Mutating a nanobody against a MoaD/ThiS family protein

The starting design is a 116-residue nanobody aimed at a MoaD/ThiS family protein from Nitrospirota. The target sequence may be one domain of that protein.

Target: MVTVLVFGLTLRDAVGETEFELEVPEPTTVRKLVEANQDRMGPLLQFLLNREMMIAVNKKVSGEDTVVKDGDIVKFSHQSRTSYDGTRDIPI

Starting design: EVQLVESGGGLVQAGGSLRLSCAASGSISSASWIGWYRQAPGKQRVVVASINSGGTTYYSNSVKGRFTISRDNAKNTVYLQMNSLKPEDTAVYYCWLRVSGSTDYWGQGTQVTVSS

In silico complex, binder last:
Amino acid sequence: MVTVLVFGLTLRDAVGETEFELEVPEPTTVRKLVEANQDRMGPLLQFLLNREMMIAVNKKVSGEDTVVKDGDIVKFSHQSRTSYDGTRDIPI
Amino acid sequence: EVQLVESGGGLVQAGGSLRLSCAASGSISSASWIGWYRQAPGKQRVVVASINSGGTTYYSNSVKGRFTISRDNAKNTVYLQMNSLKPEDTAVYYCWLRVSGSTDYWGQGTQVTVSS
């Protein structure tokens, strides 16, 4: 099981849950985990694509391609993007 | 390294249709995501539609049911079919791809103007 933590009002309103577990039978990535579980995490895709979501795996700042395996904890937080020109710099 | 060239923008009346094309200078098969963003006057650039290497699509709620993304890997081209256009769809449309979680590539943009 992978534990998913959803932080902040924006993401919690979109997902409707604050903490849940997902079966992860084989190592995957954060991006693929979200894509495979769209029934619960589909609303997160807009934030992922728009670079409005900070990702941490096991308390380490991570990205959408970070590997996720059984026993891991994935935290999603809303992150303001740098809005200057449509290119997004995401502070870590 | 990757260049993206959009075409197909223009002026169209509300209720009309346009088809945007984006030709990539390199293979799109390795992209995590490829698709379209738009930027309306005074607003941030936001995702409109995307497609991953496995064929999974995403559409923003404002365009779902009206827009269709597709791709042709052999031609390194992605398309956005825009139907039932509304004045609020007026924006510069950017072709975009993400190779990894850290790198985005952008086209120059094509103007779409929908008049009432």

Numbering runs sequentially along each chain and follows no antibody scheme. Every structure here is computed, and every verdict on binding comes from a prediction, with nothing measured.

The nanobody sits against a helical face of the target. Its W33, V47, Y58 and W96 gather around target L49, while its CDR3 loop reaches a charged patch made of target R51, E64 and D65. Framework residues Q44 and R45 hydrogen-bond to target R81. Each design below is compared with the parent sequence, meaning the best one so far, and all mutations are in the binder.

1. Q: What do R98K and G101R do together? In CDR3, R98 hydrogen-bonds to the backbone of target L48 and L49 and forms a salt bridge with E64, while G101's backbone bonds to target R51 and D65. A: The pair is predicted to impair binding severely, and no reliable pose emerges. Lysine may not reproduce arginine's spread of hydrogen bonds, and R101 could repel target R51, but the effects cannot be separated.

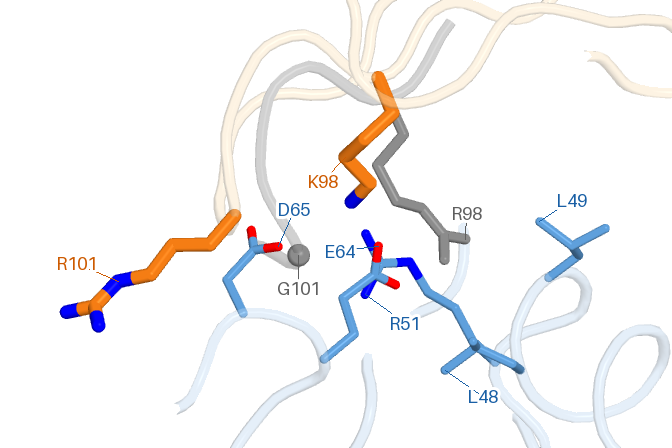
R98K and G101R laid onto the parent's pose near target L48, L49, R51, E64 and D65, with old side chains gray, new ones orange and target residues blue. Only one of the repeated predictions is pictured each time, with dashes for its possible hydrogen bonds; the text counts only contacts that most of the models share.

2. Q: How about S102Q, at a CDR3 serine that only grazes target R51? A: Predicted binding stays about the same. Q102 makes a backbone hydrogen bond to target R51, while binder Q44 loses its bond to target R81. The glutamine side chain seems to add little, and the parent stays.

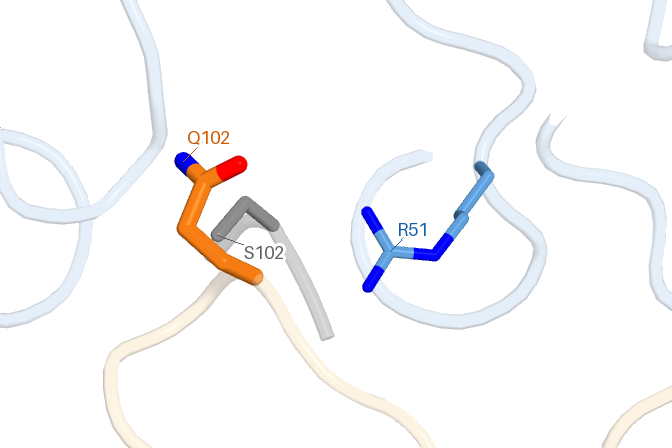
S102Q beside target R51.

3. Q: What happens with R98Y and T103G? R98 links the target's L48 and L49 backbone to E64, and its neighbor in CDR3, T103, brushes target R51. A: Binding is predicted to be greatly impaired. The design has no dependable pose. Tyrosine cannot form the salt bridge and glycine may loosen the loop, so either could contribute.

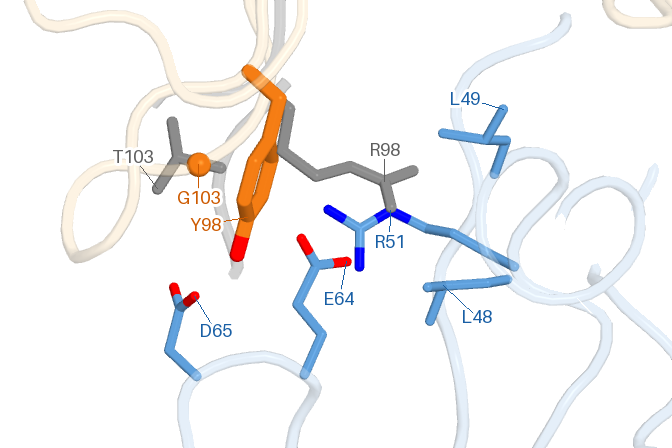
R98Y and T103G laid onto the parent's pose near target L48, L49, R51, E64 and D65.

4. Q: What about W33A and I34S in CDR1? W33 rests against target R31, E35, L45 and L49, whereas I34 has no steady target contact. A: These mutations are predicted to impair binding heavily, leaving the placement uncertain. Alanine removes a broad packing surface, and serine may also weaken the nanobody's own core.

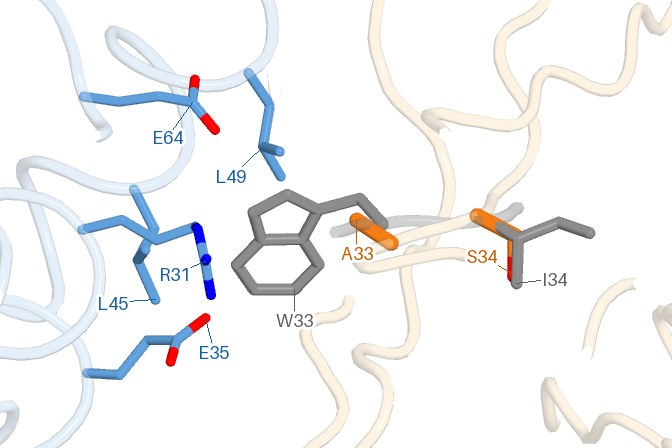
W33A and I34S laid onto the parent's pose near target R31, E35, L45, L49 and E64.

5. Q: How does W33M fare alongside S100N? The tryptophan covers part of the target's helical face, and S100 in CDR3 lightly touches target D65. A: Predicted binding falls sharply, with no trustworthy pose. Methionine is hydrophobic but flexible and may be a poor substitute for a flat ring, though S100N could share the blame.

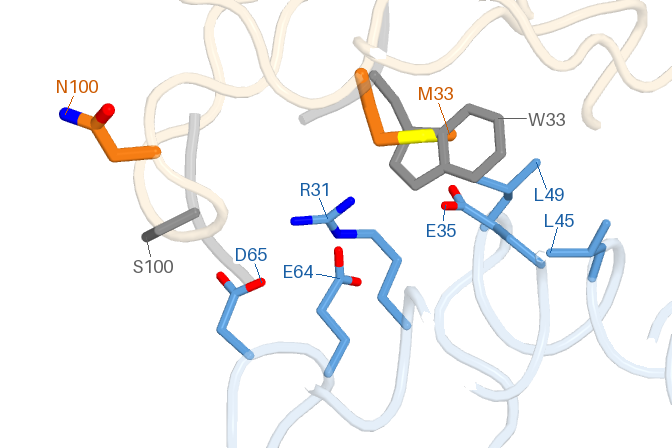
W33M and S100N laid onto the parent's pose near target R31, E35, L45, L49, E64 and D65.

6. Q: What does S100Q do at that glancing contact with target D65? A: It is predicted to leave binding essentially unchanged. Q100 still only skims target D65. Binder S102 gains a backbone bond to target R51 as G101 loses one, and Q44's bond to target R81 disappears. The longer side chain apparently finds nothing to hold, and it is not kept.

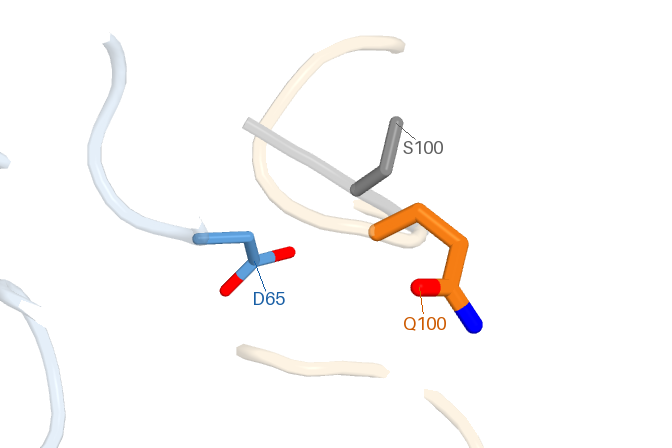
S100Q beside target D65.

7. Q: What if W33L alone replaces the ring lying on target R31, E35, L45 and L49? A: Leucine is predicted to impair binding, and the pose becomes uncertain. With no second mutation involved, this suggests that hydrophobicity is not enough here and that the breadth of an aromatic ring matters.

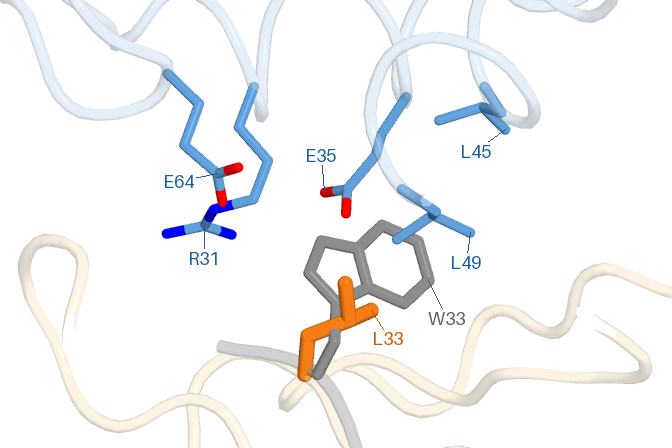
W33L laid onto the parent's pose near target R31, E35, L45, L49 and E64.

8. Q: How does Y58Q affect the CDR2 position that packs against target L45, Q46 and L49? A: The prediction is a large loss of binding. No convincing pose remains. A flexible, polar glutamine probably covers the target's leucines less well than a ring does.

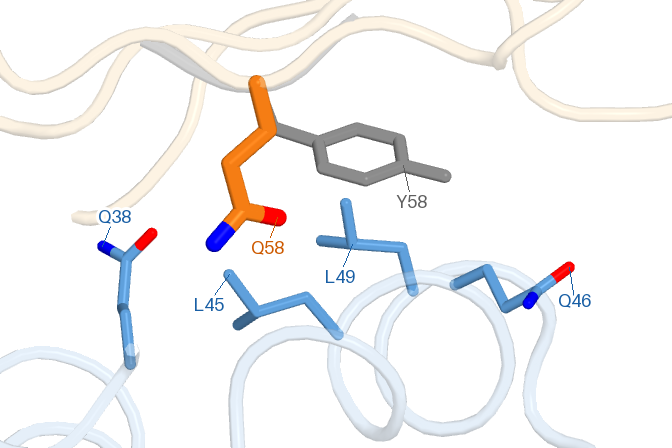
Y58Q laid onto the parent's pose near target Q38, L45, Q46 and L49.

9. Q: What does R98Y do by itself, replacing the arginine that contacts target L48, L49, R51 and E64? A: It is predicted to impair binding drastically, again without a settled pose. Design 3 therefore did not need T103G to fare as it did. Since the lysine design also lost out, the likely requirement is arginine's combination of charge, reach and hydrogen-bond donors.

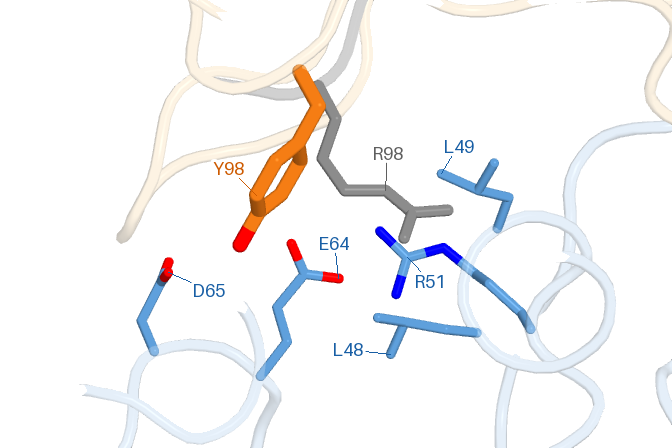
R98Y laid onto the parent's pose near target L48, L49, R51, E64 and D65.

10. Q: What comes of W33Y with S53E? W33 packs against target R31, E35, L45 and L49, and S53 in CDR2 makes no lasting contact. A: The pair is predicted to improve binding and becomes the parent sequence. Y33 keeps the packing on target R31, E35 and L49, trades L45 for L48, and hydrogen-bonds to E35. E53 forms a salt bridge with target R31. Keeping a ring while adding polar partners plausibly suits this partly charged surface, but neither mutation can be credited alone.

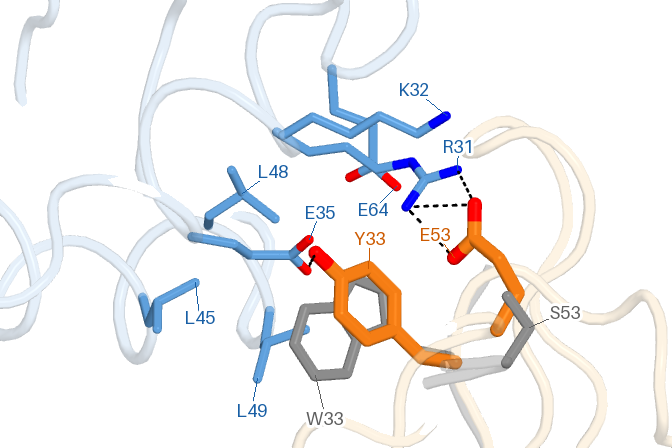
W33Y and S53E near target R31, K32, E35, L45, L48, L49 and E64.

11. Q: What about G101E, where the current parent's glycine makes a backbone hydrogen bond to target D65? A: Predicted binding improves, and E101 is carried forward. It packs against target G63 and E64, bonds to the E64 backbone, and uses its own backbone to bond to target R51. These gains appear to outweigh the nearby negative charge of target D65 and the loss of binder R98's bond to target L48.

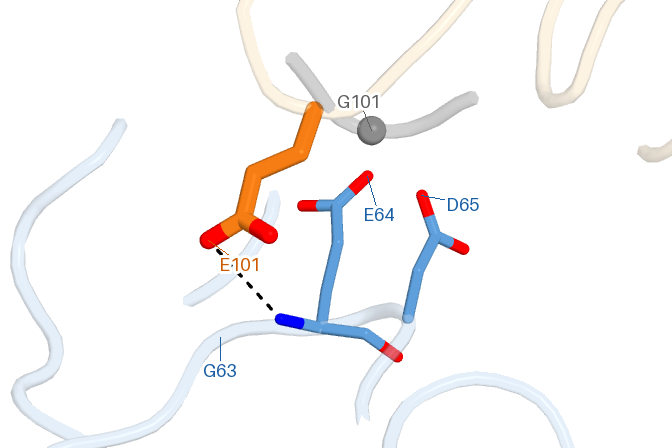
G101E near target G63, E64 and D65.

12. Q: Does T103V matter, given that this CDR3 threonine scarcely meets target R51? A: Binding is predicted to hold about level, so the parent is unchanged. Valine makes the same faint contact. It resembles threonine in shape, and the missing hydroxyl seems to have had little role.

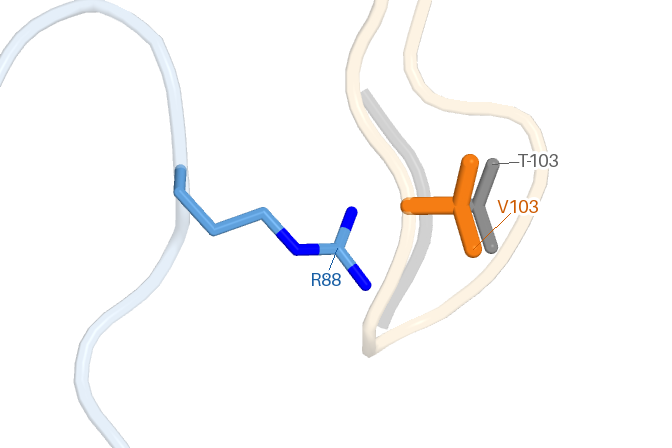
T103V shown with target R88.

13. Q: What does Y58W do to the CDR2 site lying against target L45, Q46 and L49? A: Tryptophan is predicted to improve binding and joins the parent sequence. It keeps that packing and adds a hydrogen bond to the backbone of target G42, while binder R45 now contacts target I90. The indole likely supplies both the broad surface that glutamine lacked and a well-placed hydrogen-bond donor.

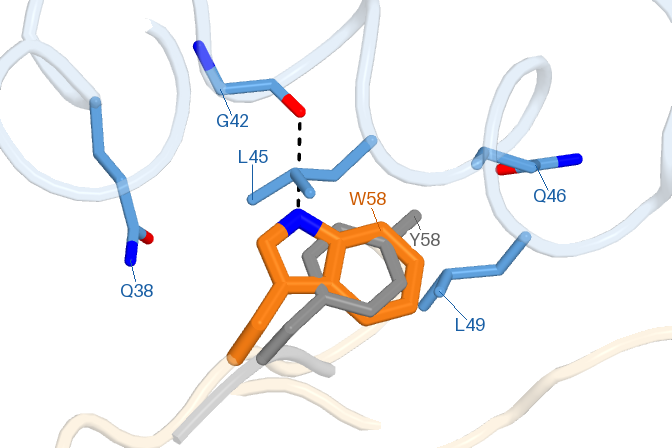
Y58W near target Q38, G42, L45, Q46 and L49.

14. Q: How about T56A, at a CDR2 residue in marginal contact with target E35 and Q38? A: The mutation is predicted to impair binding and is dropped. A56 has no steady contact, and neighboring T57 loses its backbone hydrogen bond to target Q38. Threonine may help by holding this stretch of the binder in position.

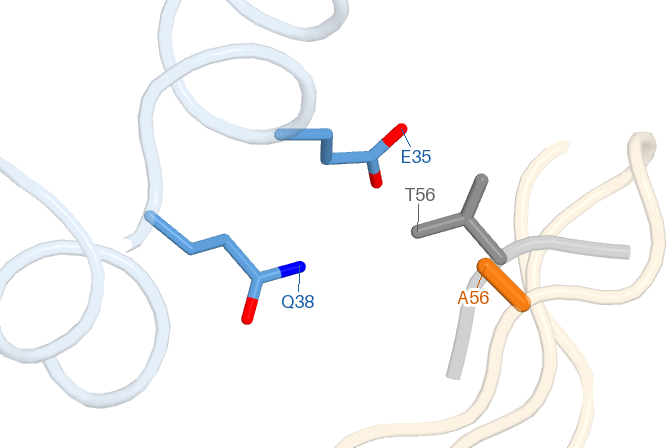
T56A near target E35 and Q38.

15. Q: What follows from I34V and S50M? I34 in CDR1 has no steady contact, and S50 in CDR2 just reaches target L49. A: Together they are predicted to improve binding, and both are kept. M50 packs against target L49, while V34 stays off the interface. Binder Y33 gains contact with target L48, and V47 loses contact with target Q46. Fuller hydrophobic cover of the target's L49 is a plausible explanation, although V34 could contribute indirectly.

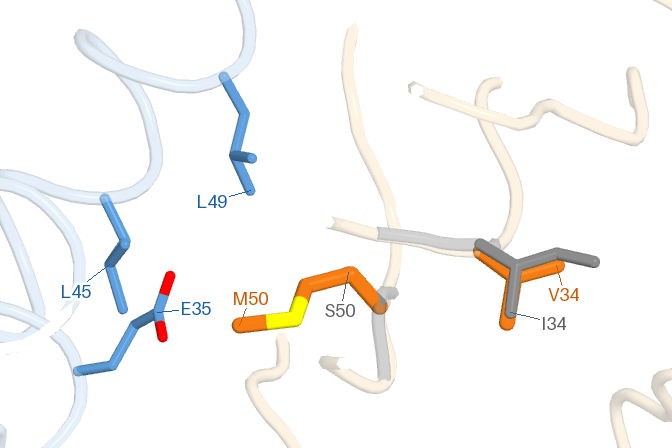
S50M and I34V near target E35, L45 and L49.

16. Q: What do E101H and D104E do in CDR3? In this parent, E101 contacts target R51, G63 and E64 and forms a salt bridge with target R88, while D104 pairs with target R51. A: Binding is predicted to be strongly impaired. H101 keeps the backbone bond to target R51 and the packing on E64, but loses the G63 contact, the E64 backbone bond and the R88 bridge. E104 still pairs with target R51. Elsewhere, binder Y33, Y37 and R45 lose packing on target L48, I90 and P91, respectively. The contacts point toward position 101, though neither mutation is tested alone.

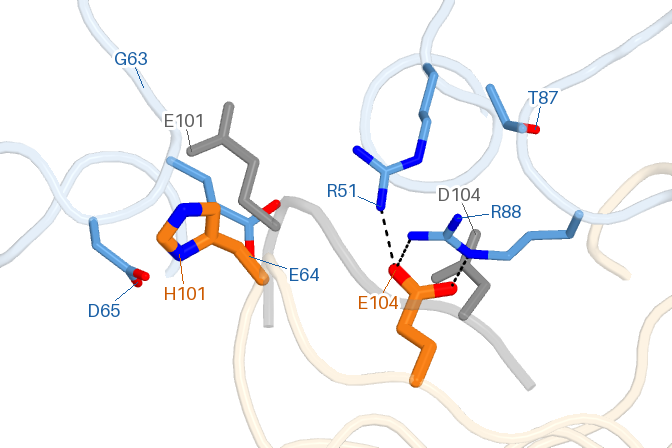
E101H and D104E near target R51, G63, E64, D65, T87 and R88.

17. Q: What happens with Y33A and E101G? Y33 packs against target R31, E35, L48 and L49 and bonds to E35, while E101 engages target R51, G63, E64 and R88. A: The pair is predicted to impair binding by a wide margin, and no clear pose is found. Stripping side chains from separate parts of the interface probably costs too much contact. The starting design has a pose with G101, which casts more suspicion on losing the ring.

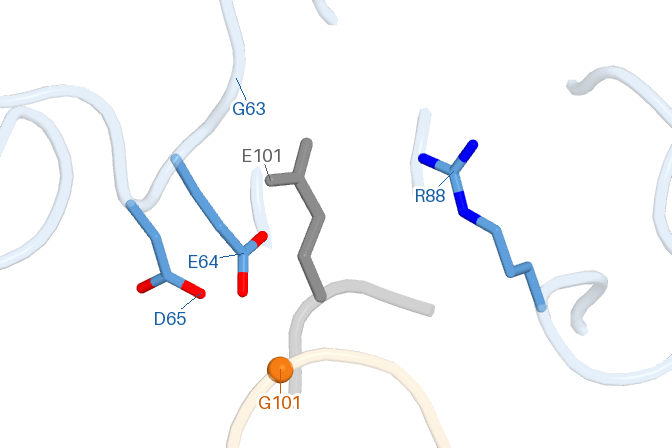
E101G laid onto the parent's pose near target G63, E64, D65 and R88.

The best design overall is design 15, carrying W33Y, I34V, S50M, S53E, Y58W and G101E. Its modelled interface is confident, and it is predicted to bind far better than the starting design.

Final sequence: EVQLVESGGGLVQAGGSLRLSCAASGSISSASYVGWYRQAPGKQRVVVAMINEGGTTWYSNSVKGRFTISRDNAKNTVYLQMNSLKPEDTAVYYCWLRVSESTDYWGQGTQVTVSS

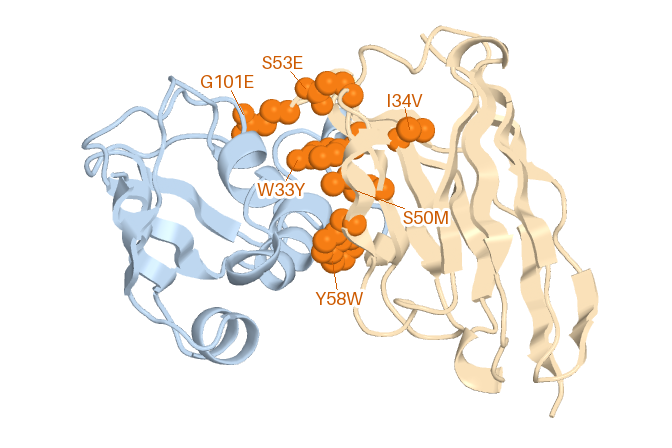
The final complex, with the target pale blue, the binder pale orange and side chains that differ from the start shown as orange spheres.

So what does this target want? The predictions favor hydrophobic cover around its L49, supplied by binder Y33, V47, M50, W58 and W96. Positions 33 and 58 do best with aromatic rings that also offer a hydrogen bond, to target E35 and the G42 backbone respectively. Framework residues extend the interface, with Y37, R45 and W106 against target I90.

Around that center, the predictions favor matched charges: binder E53 with target R31 and K32, R98 with target E64, E101 with target R88, and D104 with target R51. They argue against non-aromatic residues at binder positions 33 and 58, against replacing R98 or trimming T56, and against the E101H and D104E combination. The single mutations tried at 100, 102 and 103, where the binder hardly meets the target, make little predicted difference.